# Shaping a minibinder against a Lactobacillaceae nitroreductase domain-containing protein

The target, a nitroreductase domain-containing protein from Lactobacillaceae: MEDPILARHAVRSFQSTKPSSADIDQLIAAFQAAPCGMGQNEITQGVVVESDEFLQKVEMATNNAAYGAPLIFVIATKDGSEFGDRNASVAAENVLIEATRLGLGSVYVMSGAISLSEHPDLVQQLGIDDGYSPKVIVPIGKATEAYTPTDRSHRYKLIRR

The starting 92-residue binder: SKIKLSKKDKKKMLKYHKKAMKAFKKGDFVELYRQIARVMYILGMALIKDEEKYKQTIELGDKIKAPGDGGEGDLEELKKLLEKLKEWIENN

Backbone model:
């Protein structure tokens, strides 16, 4: 198996096949393993959206923000928290890497989380507590297209001392 | 062709679009995408029963969202897409 950190890439076109229950358990474990700032575990909440009903509700409310994926991982953090964005981002990366390890495609979606936040009734129906807001959504599923690799080995300025 | 956007919806969407362009010029991309989310929701709800136009809104929206979703960003291309969205609203 190729290294999932290096293999991970944005997938925006998904097969309708739902991830297995075992795959979902692994994705949840990856989410739960993420570090959090100052040990403030309560500032981060996750929702796995897997039912057709809620998948459709999210896509209709957000104008297809999850690209029609058969699974959406929603990561919300407490409004006004100093570490919310950091916590959501590291948790999302764990989920992205685990999806890749499982042979699933995924994508980090900020714009869709913003769109979802414009619908407080739906956010509440998803089970996210008052005073929390979606920060990232992660659409997940088997990709429909083969990946054409991009050379990312020199993407950032990197200094060694 | 089939469903036309109402005058009321166009006025509301163009107000949000103006706020989006103001946010874009400031480099406030969270606010940009908040305003775009408001535009796209009105579009989606108005056009959901017009399969052709709804698909067009999805395709344009996906291109506008990609830089904010960890995609490769070209701010000049994003600006052109935002102007195209305005024209699309005005013409439909």
């Amino acid at each position: 198996m190729e290294d999932p950190i290096l293999a991970r890439h944005a997938v925006r076109s998904f097969q309708s096949t739902k991830p297995s229950s075992a795959d979902i358990d692994q994705l949840i474990a990856a989410f739960q393993a993420a570090p959090c700032g100052m040990g403030q575990n309560e500032i981060t909440q996750g929702v796995v959206v897997e039912s057709d009903e809620f998948l459709q509700k999210v896509e209709m409310a957000t104008n297809n923000a999850a690209y029609g994926a058969p699974l959406i991982f929603v990561i919300a953090t407490k409004d006004g928290s100093e570490f919310g964005d950091r916590n959501a981002s590291v948790a999302a990366e764990n989920v992205l890497i685990e999806a890749t390890r499982l042979g699933l495609g995924s994508v980090y979606v900020m714009s869709g989380a913003i769109s979802l936040s414009e619908h407080p009734d739906l956010v509440q129906q998803l089970g996210i507590d008052d005073g929390y807001s979606p920060k990232v959504i992660v659409p997940i599923g088997k990709a429909t297209e083969a990946y054409t690799p991009t050379d990312r080995s020199h993407r950032y300025k990197l200094i060694r001392r | 062709s089939k469903i036309k956007l109402s005058k009321k919806d166009k006025k509301k969407m163009l107000k949000y679009h103006k706020k989006a362009m103001k946010a874009f010029k400031k480099g406030d991309f969270v606010e940009l995408y908040r305003q775009i989310a408001r535009v796209m929701y009105i579009l989606g709800m108005a056009l959901i029963k017009d399969e052709e136009k709804y698909k067009q809104t999805i395709e344009l929206g996906d291109k506008i969202k990609a830089p904010g979703d960890g995609g490769e960003g070209d701010l000049e291309e994003l600006k052109k897409l935002l102007e195209k969205l305005k024209e699309w609203i005005e013409n439909n």

Binder helices 2 and 3 faced a site comprising the target's helical stretch M60–T62, the following loop through Y67, the region from Y108 to H119, and loop residue R12. All structures and binding effects here came from computer prediction, not laboratory measurement. Each mutant was built from and compared with the best design so far, called the reference. Replacement positions always refer to the binder.

## The two contact helices and the scaffold

The first mutant combined Y to E at position 41 with D to N at position 69. Y41 had packed against target A61 and H119, while D69 had touched target V109 and hydrogen-bonded to R12, Y67, M110 and S111. The result was a predicted loss. N69 preserved those contacts, whereas E41 traded packing for a hydrogen bond to H119, suggesting that the aromatic ring was missed.

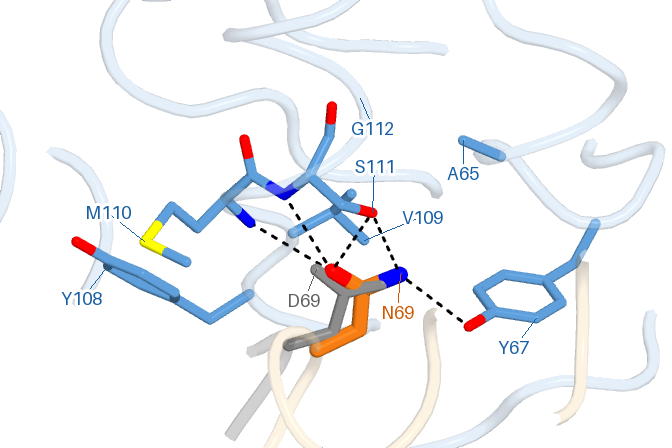
D to N at position 69 near target Y67 and Y108–G112, with the old side chain gray, the new one orange and target residues blue. Dashes in these pictures mark polar contacts in a single prediction; the discussion ignores those that don't recur across predictions.

The same contacts were at stake with Y to W at position 41 and D to S at position 69. This mutant scored far below the reference. It could not be placed reliably on the target, leaving the structural cause unknown.

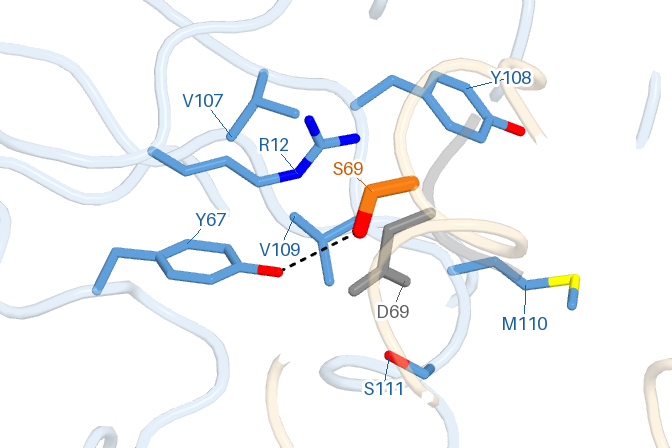
D to S at position 69, with target R12, Y67 and V107–S111.

Next came R to K at position 38 and D to A at position 62. R38 had formed a salt bridge with target E118, and D62 had rested against target Y67. Predicted affinity was lower. K38 only grazed E118 and A62 had no lasting contact, so positive charge alone may not have replaced arginine's reach.

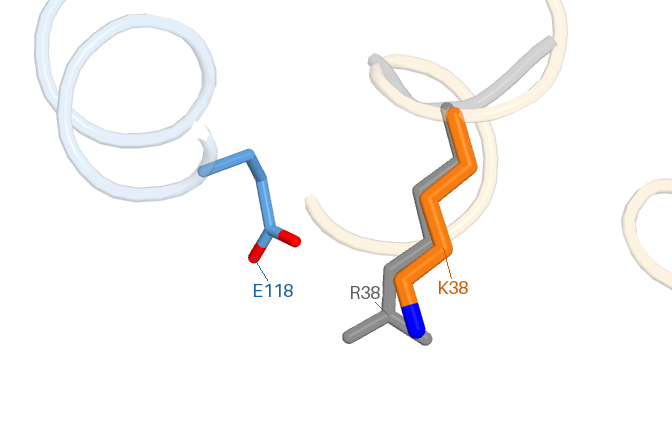
R to K at position 38, with target E118.

E to K at position 90 reversed a charge on helix 4 that had made no regular target contact. The mutant scored about level with the reference. K90 also stayed clear of the target, and the replacement was not kept.

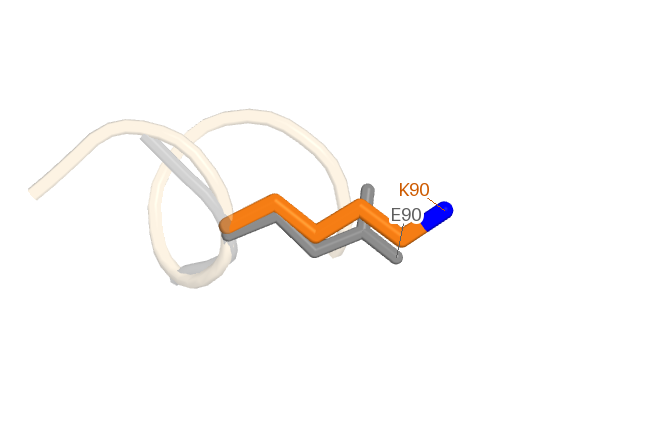
E to K at position 90, with no target residue near enough to draw.

Y to I at position 41 was paired with K to E at position 65. The tyrosine had contacted target A61 and H119; the lysine had touched target S111 and hydrogen-bonded to the N63 backbone. The pair was computed to be unfavorable, and its binding mode was uncertain. Glutamate cannot donate lysine's hydrogen bond, but either replacement could have been responsible.

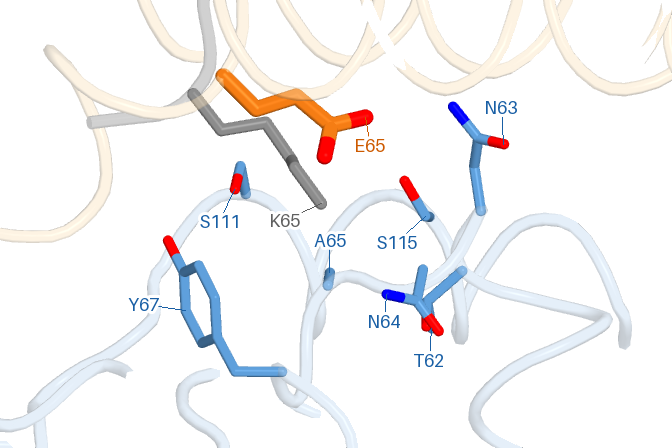
K to E at position 65, with target T62–A65, Y67, S111 and S115.

## Helix 3 and the target loops

A to I at position 66 enlarged a side chain that had only brushed target R12. It brought a predicted gain and became the reference. I66 packed against R12, probably using the nonpolar stem of that arginine. The gain came even though binder D69 lost its hydrogen bonds to R12 and Y67, and binder Y33 its contact with M110.

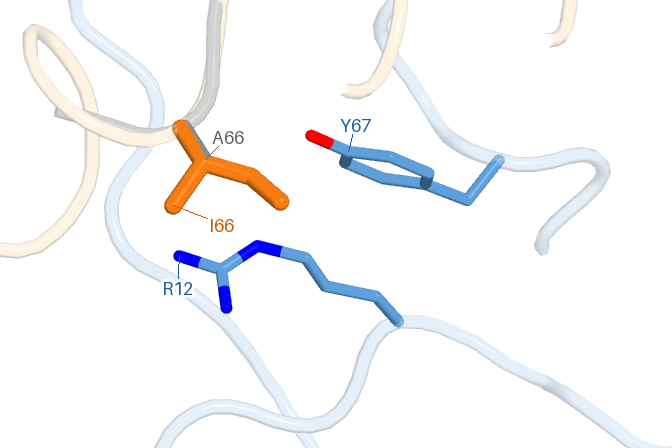
A to I at position 66, with target R12 and Y67.

The next mutant carried D to N at position 62, which lay against target Y67, and G to F at position 68, which had scarcely reached target M110. It scored above the reference, and both replacements were kept. N62 still touched Y67, while F68 packed on M110 and binder Y33 gained contact with target I114. A ring against methionine offered a plausible hydrophobic benefit, although neither replacement was tested alone.

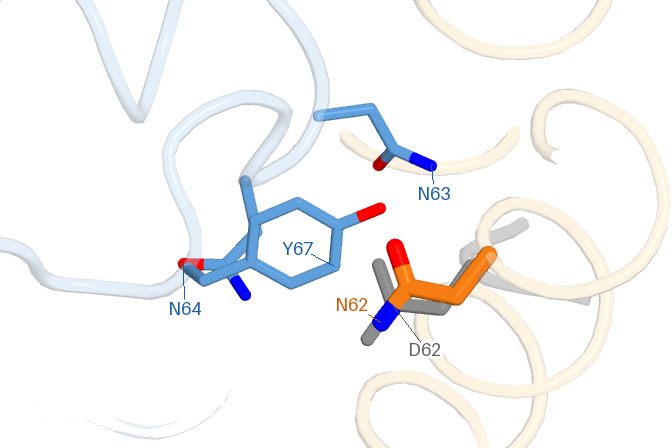
D to N at position 62, with target N63, N64 and Y67.

K to R at position 65 came with W to Y at position 88. By now the lysine hydrogen-bonded to target Y67 and the backbone of target A65, and touched S111; W88, on helix 4, had no persistent target contact. Predicted affinity was much higher, and both were carried forward. R65 hydrogen-bonded to the backbone and side chain of target N63 and packed on A65 and S111, while Y88 stayed off the interface. Arginine's branched hydrogen-bonding head likely suited this loop, though a contribution from Y88 remained possible.

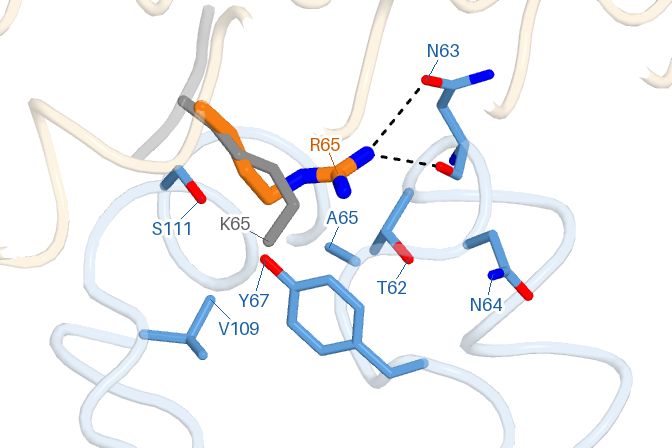
K to R at position 65, with target T62–A65, Y67, V109 and S111.

## Helix 2 opposite I114 and M60

Y to R at position 33 and M to F at position 45 altered residues packed against target S111 and I114, and target M60, respectively. Together they were predicted to destabilize the complex. R33 kept its neighbors and added a hydrogen bond to target S115, but F45 lost M60, which binder I48 touched instead. A rigid ring may have fitted there less well than flexible methionine.

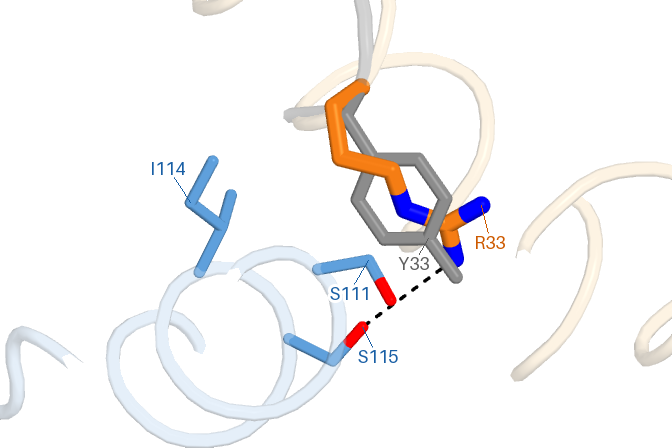
Y to R at position 33, with target S111, I114 and S115.

Y to M at position 33 then changed the residue against target S111 and I114 on its own. A predicted loss followed. M33 retained only I114, suggesting that the broad ring covered this surface better.

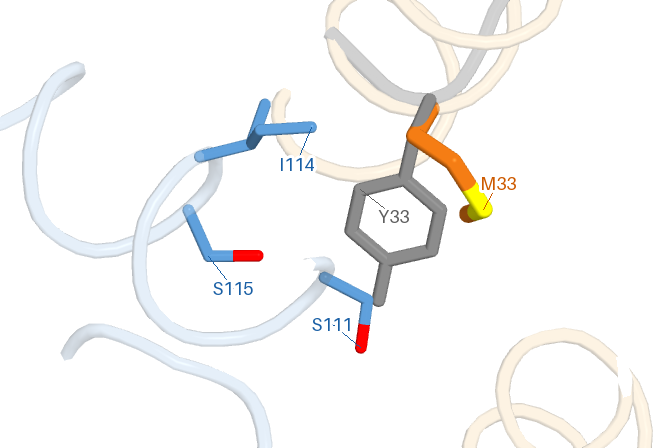
Y to M at position 33, with target S111, I114 and S115.

## Helix 3 opposite R12 and M110

I to A at position 66, the residue packed on target R12, was combined with Y to L at position 88, outside the interface. The mutant scored below the reference. A66 hardly reached R12, L88 remained out of contact, and binder F68 took over target S111 and I114 from Y33. The result agreed with isoleucine's earlier benefit, though L88 may also have mattered.

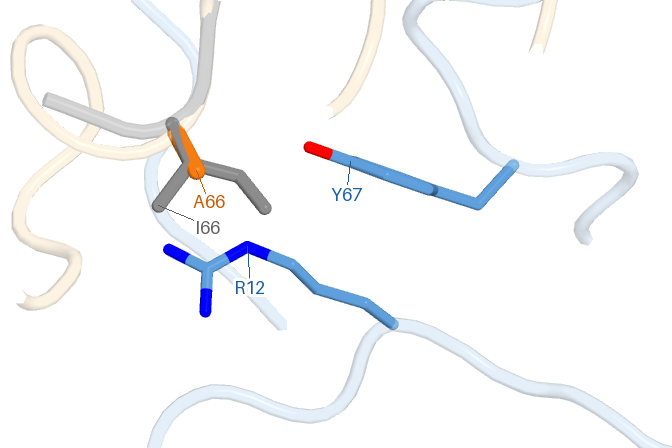
I to A at position 66, with target R12 and Y67.

F to Y at position 68 accompanied D to E at position 69. F68 had packed on target M110; D69 had touched V109 and hydrogen-bonded to the M110 and S111 backbones and the S111 side chain. This combination was computed to be unfavorable. Y68 spread onto target S111 and I114, while E69 formed a salt bridge with R12 and a hydrogen bond to Y67 but gave up M110 and S111. The new partners perhaps failed to compensate for those backbone bonds.

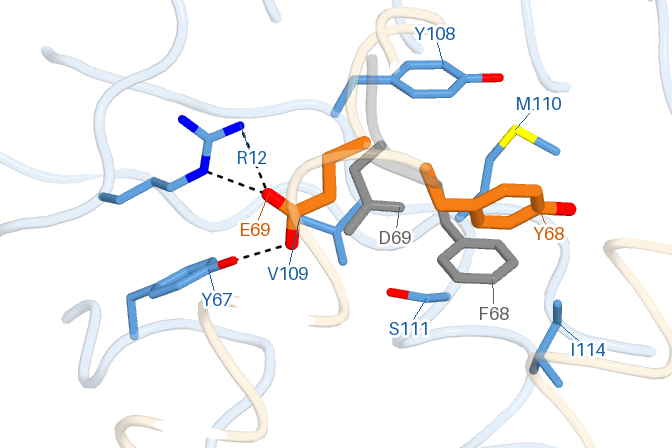
F to Y at position 68 and D to E at position 69, with target R12, Y67, Y108–S111 and I114.

Another mutant joined I to S at position 66 with F to M at position 68, where the old residues had packed on target R12 and M110, respectively. Its predicted affinity was lower. M68 touched target M110, S111 and I114, but S66 made only glancing contact with R12. As with alanine, a small side chain probably left R12 poorly covered.

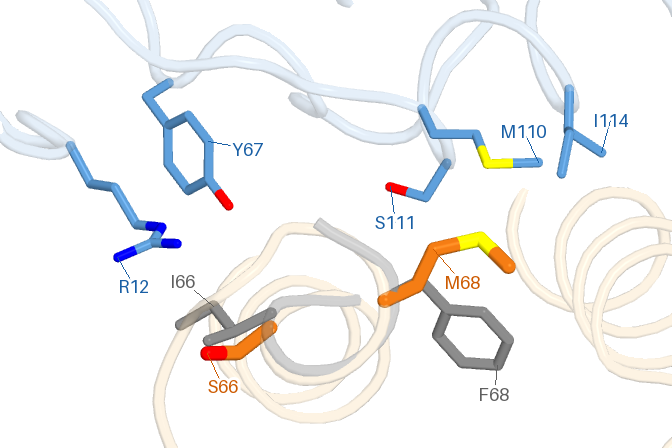
I to S at position 66 and F to M at position 68, with target R12, Y67, M110, S111 and I114.

## Polar contacts at N63, E118 and S111

R to F at position 65 replaced the arginine that hydrogen-bonded to target N63 and packed on target A65 and S111. The predicted loss was large. F65 kept only S111, and binder Y33 and I58 also lost contacts. This loop apparently needed a hydrogen-bond donor rather than bulk alone.

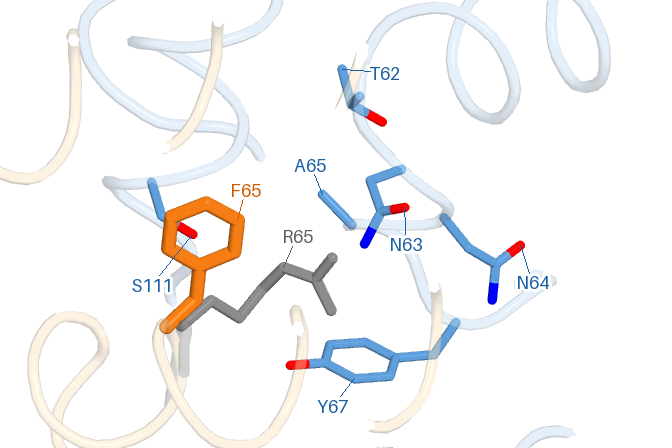
R to F at position 65, with target T62–A65, Y67 and S111.

Y to M at position 33 returned alongside R to E at position 38, altering the packing on target S111 and I114 and the salt bridge to target E118. The mutant scored far below the reference. M33 only skimmed its neighbors, and E38 put negative charge beside E118. Because M33 alone had cost less, repulsion and the missing salt bridge probably deepened the loss.

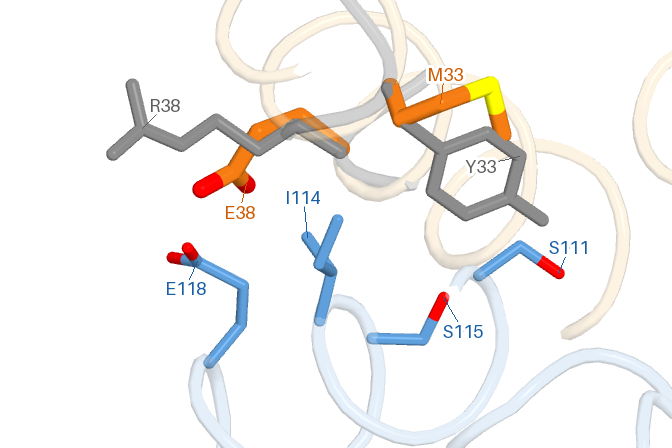
Y to M at position 33 and R to E at position 38, with target S111, I114, S115 and E118.

D to I at position 69 exchanged the carboxylate hydrogen-bonded to target M110 and S111 for a nonpolar group. It was predicted to destabilize the complex severely. I69 held no consistent target contact, and binder R65 lost a hydrogen bond to target N63. The aspartate had likely anchored this end of the helix.

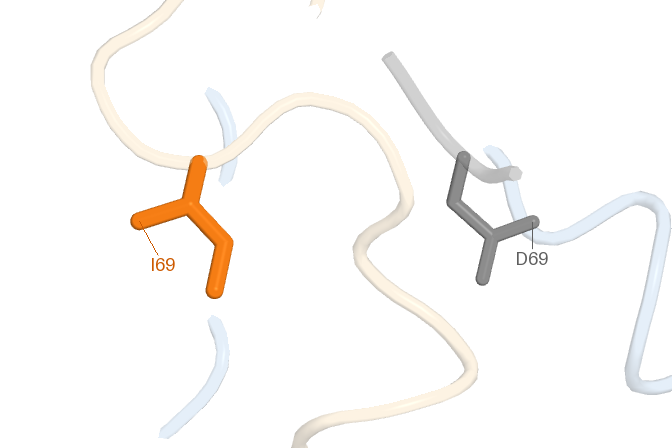
D to I at position 69, with the old binder overlaid on the new pose and no target residue near enough to draw.

## What the target wants from a binder

The best design carried N62, R65, I66, F68 and Y88. It scored far above the start, and its interface was predicted with confidence.

Its sequence: SKIKLSKKDKKKMLKYHKKAMKAFKKGDFVELYRQIARVMYILGMALIKDEEKYKQTIELGNKIRIPFDGGEGDLEELKKLLEKLKEYIENN

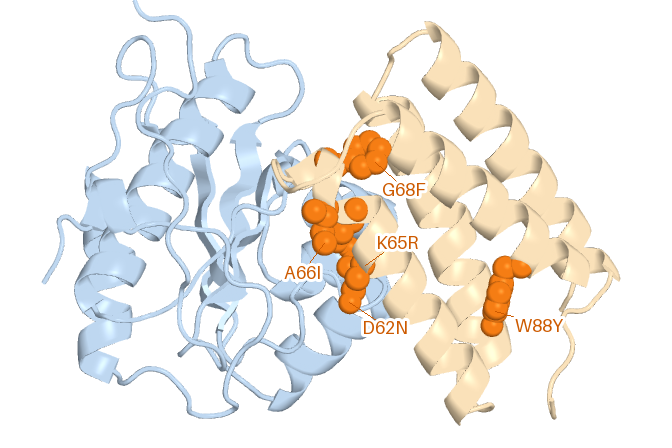
The final complex, with the target pale blue, the binder pale orange and side chains differing from the start as orange spheres.

On helix 3, the predictions favored a long hydrogen-bond donor, R65, at target N63; a short acceptor, D69, at the target M110–S111 backbone; and a bulky aliphatic residue, I66, against target R12. F68 on target M110 and N62 on target Y67 were favored as a pair.

On helix 2, they favored aromatic Y33 over target S111 and I114, and positively charged R38 beside binder R34 at target E118. Support for Y41 against target A61 and H119, and for M45 against target M60, came only from paired replacements.

The predictions argued against nonpolar residues at binder positions 65 and 69, small ones at 66, and negative charge facing target E118. Adding a hydrogen bond or salt bridge was not enough when established contacts were lost in the same mutant.